Client: The target is a DNA-binding response regulator of the OmpR family, from Microvirga: MRILILEDDPAIAFDLQAILEGEGHEIVDSVSSLAEVYEHIDDDLDCALLDIDVVGGKSFGVAEMLMERHIPFAFVSASNPSDLPCNLQEAAFVAKPFEERALLRAVMDIAPHQFPC

The starting antibody Fv, with heavy (HC) and light (LC) chains each numbered sequentially, is: VH: EVQLLESGGGVVQPGGSLRLSCAASGFTFSEHRMNWVRQAPGRGLEWVSAIKRSGRFTYYADSVKGRFTISRDNSKNTLYLQMNSLRAEDTAVYYCAKIRFGTSTRNKEKLADYWGQGTLVTVSS VL: DIVMTQSPLSLPVTPGEPASISCRSSQSLLLADGKNYLDWYLQKPGQSPQLLIYLASNRYSGVPDRFSGSGSGTDFTLKISRVEAEDVGVYYCMQDKRYPLTFGQGTRLEIK

Backbone model:
Amino acid sequence: MRILILEDDPAIAFDLQAILEGEGHEIVDSVSSLAEVYEHIDDDLDCALLDIDVVGGKSFGVAEMLMERHIPFAFVSASNPSDLPCNLQEAAFVAKPFEERALLRAVMDIAPHQFPC
Amino acid sequence: EVQLLESGGGVVQPGGSLRLSCAASGFTFSEHRMNWVRQAPGRGLEWVSAIKRSGRFTYYADSVKGRFTISRDNSKNTLYLQMNSLRAEDTAVYYCAKIRFGTSTRNKEKLADYWGQGTLVTVSS
Amino acid sequence: DIVMTQSPLSLPVTPGEPASISCRSSQSLLLADGKNYLDWYLQKPGQSPQLLIYLASNRYSGVPDRFSGSGSGTDFTLKISRVEAEDVGVYYCMQDKRYPLTFGQGTRLEIK
Repeated sequence: MRILILEDDPAIAFDLQAILEGEGHEIVDSVSSLAEVYEHIDDDLDCALLDIDVVGGKSFGVAEMLMERHIPFAFVSASNPSDLPCNLQEAAFVAKPFEERALLRAVMDIAPHQFPC
Repeated sequence: EVQLLESGGGVVQPGGSLRLSCAASGFTFSEHRMNWVRQAPGRGLEWVSAIKRSGRFTYYADSVKGRFTISRDNSKNTLYLQMNSLRAEDTAVYYCAKIRFGTSTRNKEKLADYWGQGTLVTVSS
Repeated sequence: DIVMTQSPLSLPVTPGEPASISCRSSQSLLLADGKNYLDWYLQKPGQSPQLLIYLASNRYSGVPDRFSGSGSGTDFTLKISRVEAEDVGVYYCMQDKRYPLTFGQGTRLEIK
């Protein structure tokens, strides 16, 4: 799958990329800011992995845009999933710190079954 | 030079089937979402279906869900529309289209918009 | 589904005069990236549709500068500063915010 990563911690971004590439996925880009991420949202993404707190603020607007564009995503965050906005409460969520297997399972589970789709 | 060449249109009875093809050249077909758009005689444009570049994600107008199947063969640069259980209201010119998507400035081809000449489907008893 | 409503549906114009076409969407077309996912197309007689304006206000490659688009949210306008004979055809607004993609009913521009 072609995957976009939004994560502002370089060590975590590297770990995400290494794990996913090791499973045969393609990382389209790994970006750290809200301003940067929108340039990479197009119809050639299979999914995105979003930290909640990044450069520029929270990623909730990005998540809502991905929903509108029918692009699957998961949050990868240390935040509490109960703190998500109402319309994002059912989003796939991977807690930090994460295990490799949990991350890979979440990515496989979101690809065809995101939100109201 | 970009070309999108539709074929497979014709006259068919209600309940019949047709398969449309669209041969693409002059751009990187395998990198882009593709669409079918139809236009009934004397009527406006109606989007029918889209398929993302991998072929894994497909979308349909409610009027055709369950009857039409979009597919693609990236090795042949060809888009397909399988139309089953055809009805009189499906009579239209069917266009193959690369409708621009996204806002990326890094890939000017994604910003490009290409349409074929259309192929006529007539559903008549 | 997002309903796109155009006005007028018929627009007779004298060559050299301006023209204006309105498009209204049933939901905002503005997304979190600050862009409006509204495109304008022209279908000339006997031809396939051709893109004029994308993302509400950007002229597509090769489109004359007499064409301009404006608006945000739910209300959008296409303007032609001086209509030429080659501008005859049907103009459509289209949203590409979400599936299904939807078109306005079309505005037929004619020379009177």

Consultant: Every structure and binding outcome here is computed rather than measured.

Client: The first candidate combines HC Glu31Asn and Tyr59Leu. Glu31 grazes target Asp44, and Tyr59 rests against target His70. Would it be preferred over the parent?

Consultant: No, the parent is predicted to bind better. Both contacts persist, but LC Lys97 loses a backbone hydrogen bond to target Arg69. Leucine may suit His70 less than a ring does, though either mutation could be responsible.

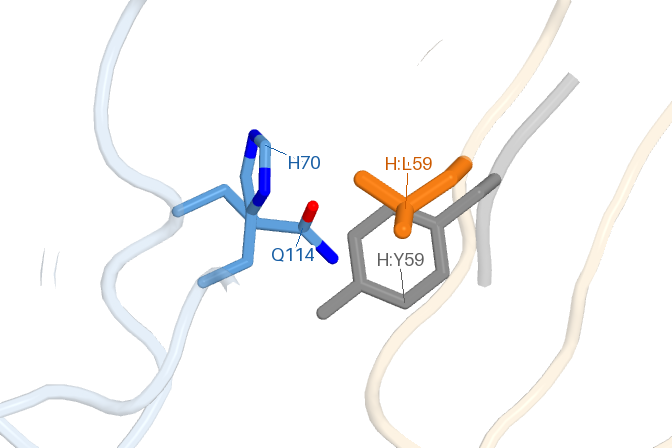
HC Tyr59Leu near target His70 and Gln114, with the old side chain gray, the new one orange and target residues blue. Here and below, any dashes link polar atoms that lie close in one sampled model; the text follows the consensus of the predictions, so the two can differ.

Client: HC Phe101, in CDR-H3, lies against target Asp42, Asp43 and Arg69. Could Phe101Tyr give a tighter hold?

Consultant: No, the predicted hold stays similar. Tyrosine meets the same three residues, so its hydroxyl seems tolerated but adds little. We keep phenylalanine.

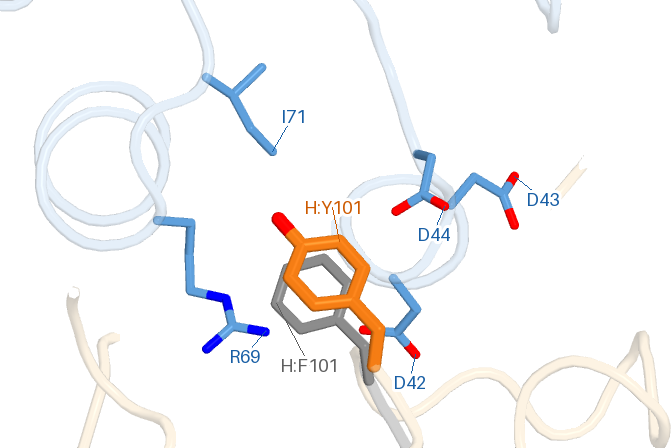
HC Phe101Tyr with target Asp42, Asp43, Asp44, Arg69 and Ile71.

Client: Is HC Phe101His, replacing that same ring, expected to keep, gain or lose binding?

Consultant: It is likely to keep it. Histidine packs against target Asp42 and Asp43 and hydrogen-bonds to Asp43 and Arg69, perhaps compensating for its smaller size. The parent stands.

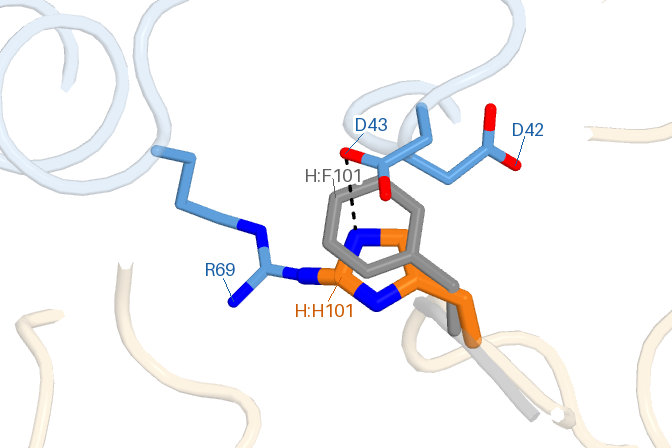
HC Phe101His with target Asp42, Asp43 and Arg69.

Client: Next come HC Arg53Gln and Tyr59Phe, both in CDR-H2. Arg53 touches target Arg2 and Asp44, bonding to the latter's backbone, while Tyr59 contacts His70. Gain, loss or neutral?

Consultant: A predicted gain, making this the parent. Gln53 hydrogen-bonds to the backbone of target Asp42 and packs against Asp44, and Phe59 stays on His70. Removing a positive charge beside target Arg2 plausibly helps, but the credit belongs to the pair.

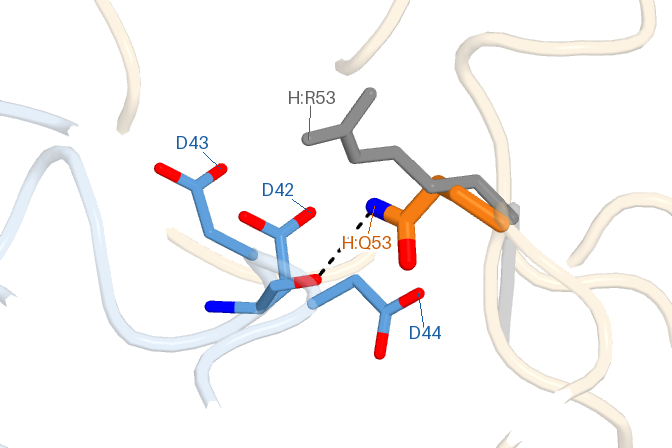
HC Arg53Gln with target Asp42, Asp43 and Asp44, the old binder superimposed on the new pose.

Client: HC Phe101 now sits against target Ile41, Asp42 and Arg69. Is Phe101Met predicted to bind more strongly?

Consultant: No, it appears to bind far more weakly. Of those three, methionine retains only Asp42. A flexible chain probably cannot span this patch as a flat ring does.

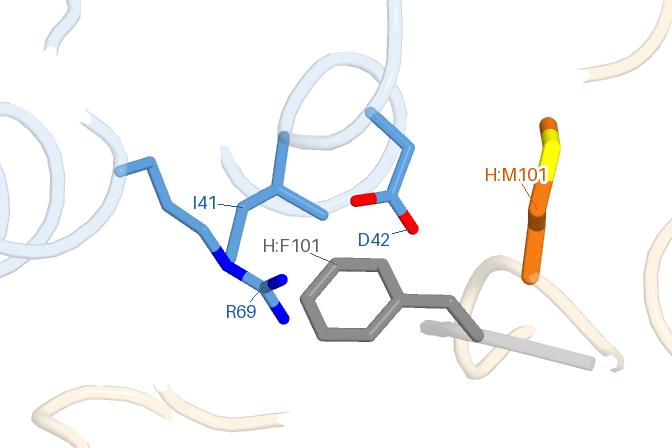
HC Phe101Met with target Ile41, Asp42 and Arg69.

Client: HC Gln53 bonds to the target's Asp42 backbone and leans on Asp44. Would Gln53Asp be preferred?

Consultant: No, the predictions favor the parent by a wide margin. Aspartate cannot donate that hydrogen bond, and its negative charge lands near target Asp44, where repulsion is likely.

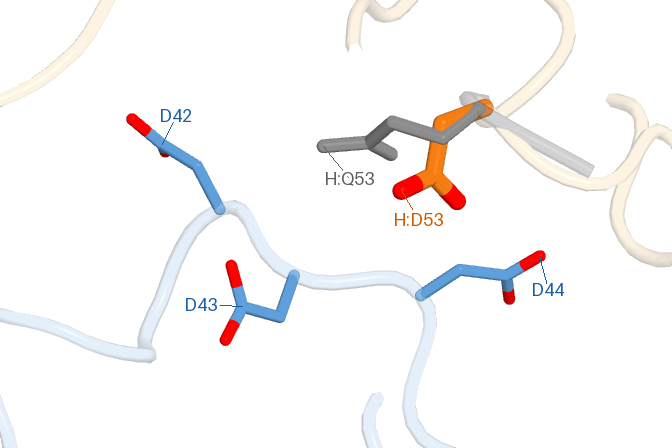
HC Gln53Asp with target Asp42, Asp43 and Asp44.

Client: LC Asp96, in CDR-L3, hydrogen-bonds through its backbone to target Arg69. Could Asp96Phe tighten the hold?

Consultant: No, the modelled hold is about the same. The bond survives, presumably because it needs no particular side chain. Aspartate stays.

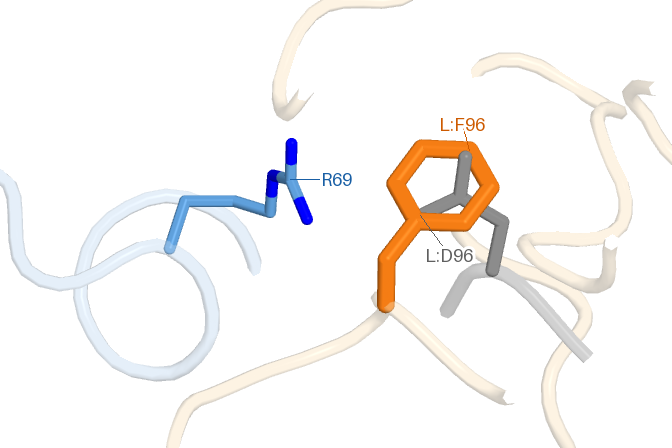
LC Asp96Phe with target Arg69.

Client: HC Ser104 hydrogen-bonds to target Glu39. Should Ser104Glu keep, gain or lose binding?

Consultant: It is likely to lose binding. The new glutamate only brushes Glu39. Replacing a small donor with a carboxylate is probably a poor match for an acidic partner.

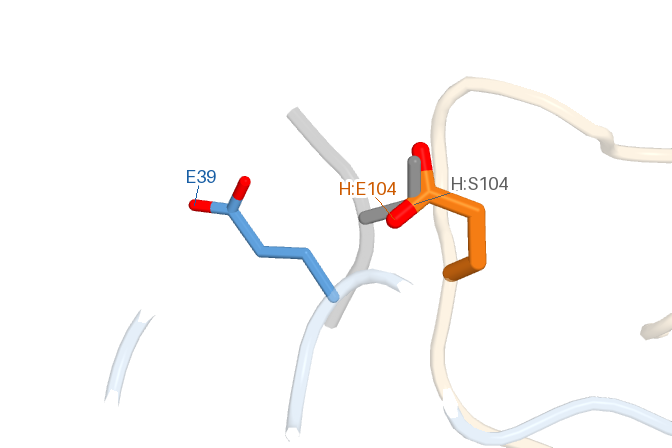
HC Ser104Glu with target Glu39.

Client: HC Arg33 has marginal contact with target Arg69, and HC Phe59 lies on His70. How would you label Arg33Trp with Phe59Tyr?

Consultant: A large predicted loss. Trp33 finds no consistent partner, Tyr59 still meets target His70, and HC Arg106 loses a salt bridge to target Glu39. These contacts hardly explain so large a drop, and neither mutation is isolated.

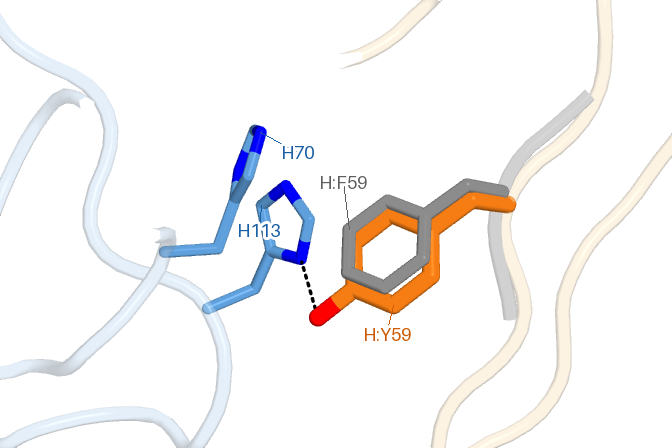
HC Phe59Tyr with target His70 and His113, the old binder overlaid on the new pose.

Client: HC Ser54 skims target Asp44, while LC Arg98 packs against target Glu68 and forms a salt bridge with it. Is HC Ser54Leu plus LC Arg98Tyr predicted to bind more strongly?

Consultant: No, it appears far weaker, and its placement is too uncertain to describe contacts. Losing the charge pair is a plausible cause, but leucine could also contribute.

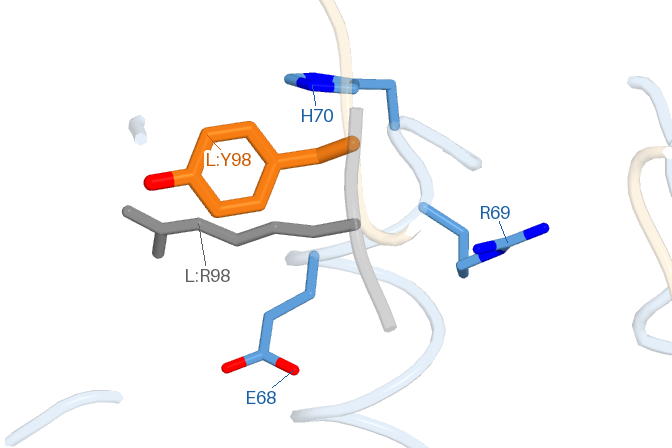
LC Arg98Tyr with target Glu68, Arg69 and His70.

Client: HC Arg56 forms salt bridges with target Asp44 and Asp46. Would Arg56Thr be favored over the parent?

Consultant: No, the parent is expected to bind much better. Threonine scarcely reaches target Asp46 and Gln114, and both bridges disappear. This acidic loop seems to need a long, positive side chain here.

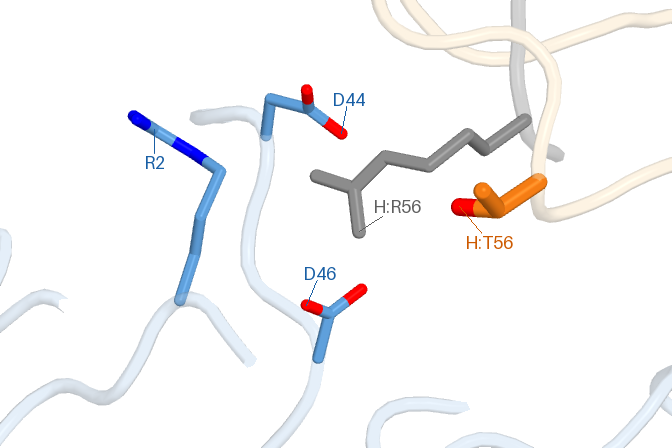
HC Arg56Thr with target Arg2, Asp44 and Asp46.

Client: Its neighbor HC Phe57 rests on target Asp46 and Pro112. Could Phe57Arg give a firmer grip?

Consultant: Yes, the predicted hold is tighter, and this becomes the parent. Arg57 hydrogen-bonds to the backbone of target His70, while HC Lys52 gains a salt bridge and a hydrogen bond to target Asp42, plus packing on Asp44. Arginine may supply a long-reaching donor and help CDR-H2 settle against the acidic loop.

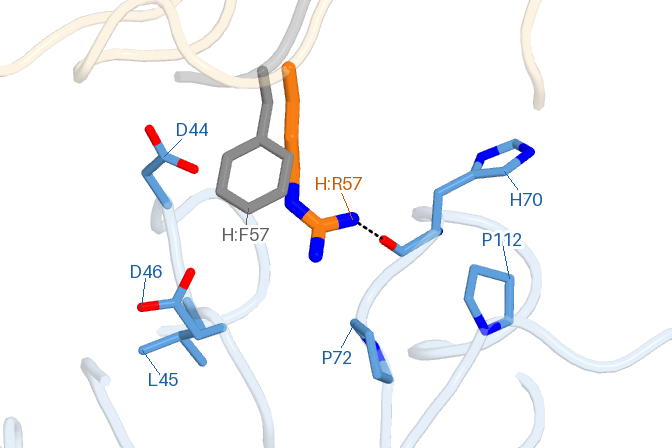
HC Phe57Arg with target Asp44, Leu45, Asp46, His70, Pro72 and Pro112.

Client: HC Ser54 now hydrogen-bonds to target Asp44 through both backbone and side chain. Is Ser54Tyr expected to keep, gain or lose binding?

Consultant: A loss is likely. Tyrosine keeps the backbone bond, packs against target Arg2 and Asp44, and hydrogen-bonds to Arg2, but gives up the side-chain bond to Asp44. The compact serine contact seems worth more than the additions.

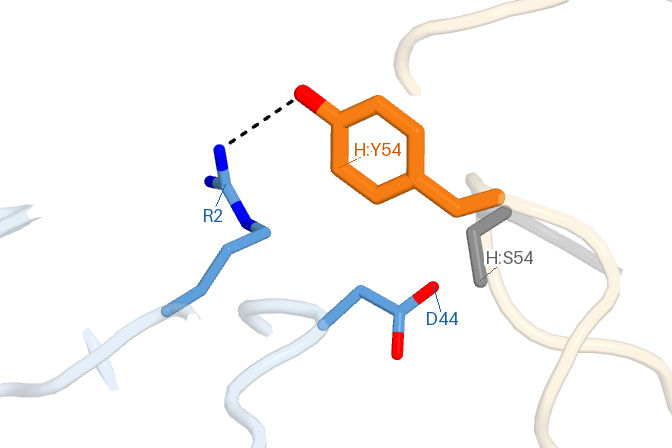
HC Ser54Tyr with target Arg2 and Asp44.

Client: HC Phe101 covers target Ile41, Asp42 and Arg69, and LC Leu31 contacts target Met65 and Glu68. Gain, loss or neutral for HC Phe101Val with LC Leu31Pro?

Consultant: A large loss is predicted. Valine reaches only Asp42 and proline only Met65, while HC Ser104 and Thr105 lose hydrogen bonds to target Glu39. This fits a need for a ring at HC 101, although proline may share the blame.

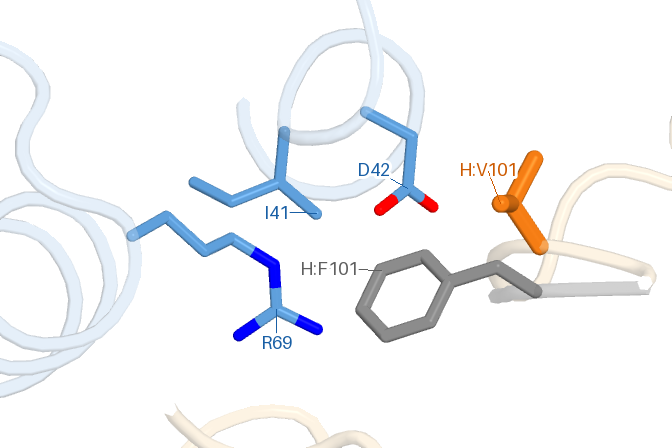
HC Phe101Val with target Ile41, Asp42 and Arg69.

Client: HC Arg106 forms a salt bridge with target Asp29 and packs against Glu39; LC Arg98 pairs with target Glu68. Is HC Arg106Leu with LC Arg98Phe predicted to bind more strongly?

Consultant: No, it looks much weaker, with no reliable binding position. Both mutations remove a positive partner for a target carboxylate, which probably matters, but their effects cannot be separated.

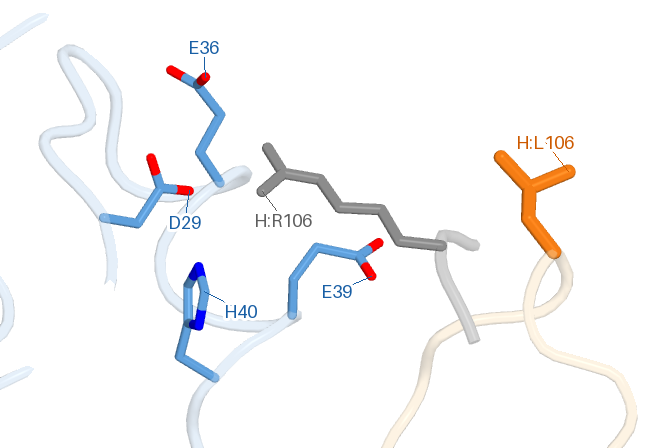
HC Arg106Leu with target Asp29, Glu36, Glu39 and His40, the variant superimposed on the parent's pose.

Client: Would HC Arg106Ser alone, replacing that partner of target Asp29 and Glu39, be preferred?

Consultant: No, the parent is predicted to bind better. Serine loses the Asp29 bridge and only grazes Glu39, suggesting that arginine's reach and charge contribute in their own right.

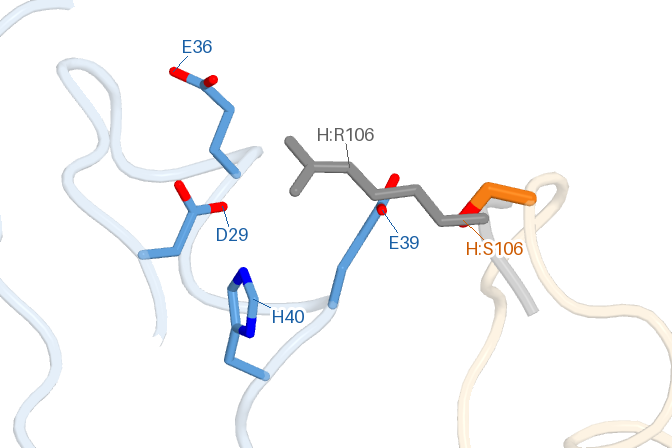
HC Arg106Ser with target Asp29, Glu36, Glu39 and His40.

Client: Which design comes out best overall?

Consultant: The one carrying HC Arg53Gln, Phe57Arg and Tyr59Phe. It has a confidently modelled interface and is predicted to bind far better than the start: VH: EVQLLESGGGVVQPGGSLRLSCAASGFTFSEHRMNWVRQAPGRGLEWVSAIKQSGRRTFYADSVKGRFTISRDNSKNTLYLQMNSLRAEDTAVYYCAKIRFGTSTRNKEKLADYWGQGTLVTVSS VL: DIVMTQSPLSLPVTPGEPASISCRSSQSLLLADGKNYLDWYLQKPGQSPQLLIYLASNRYSGVPDRFSGSGSGTDFTLKISRVEAEDVGVYYCMQDKRYPLTFGQGTRLEIK

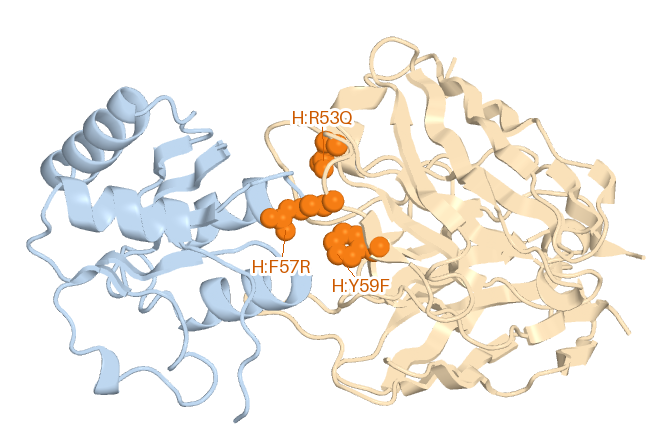
The final complex, with the target pale blue, the binder pale orange and side chains that differ from the start as orange spheres.

Client: What does this target want from a binder?

Consultant: The predictions favor positive charges and hydrogen-bond donors facing its acidic residues. HC Lys52, Arg56, Arg106 and Lys110 pair with target Asp42, Asp46, Asp29 and Asp43 respectively, and LC Arg98 with Glu68, though the lysines are untested and Arg98 changes only in combination. Neutral donors suit HC 53, 54 and 104: glutamine for the target's Asp42 backbone, and serines for Asp44 and Glu39.

They also favor an aromatic ring at HC 101, over target Ile41, Asp42 and Arg69. Target His70 takes HC Arg57 at its backbone and HC Phe59 alongside. LC Leu31 packs against target Met65, while LC 96 tolerates a very different side chain.

They disfavor acids at HC 53 or 104, bulk at HC 54, a ringless side chain at HC 101, and short, neutral replacements for the arginines that reach the target's carboxylates.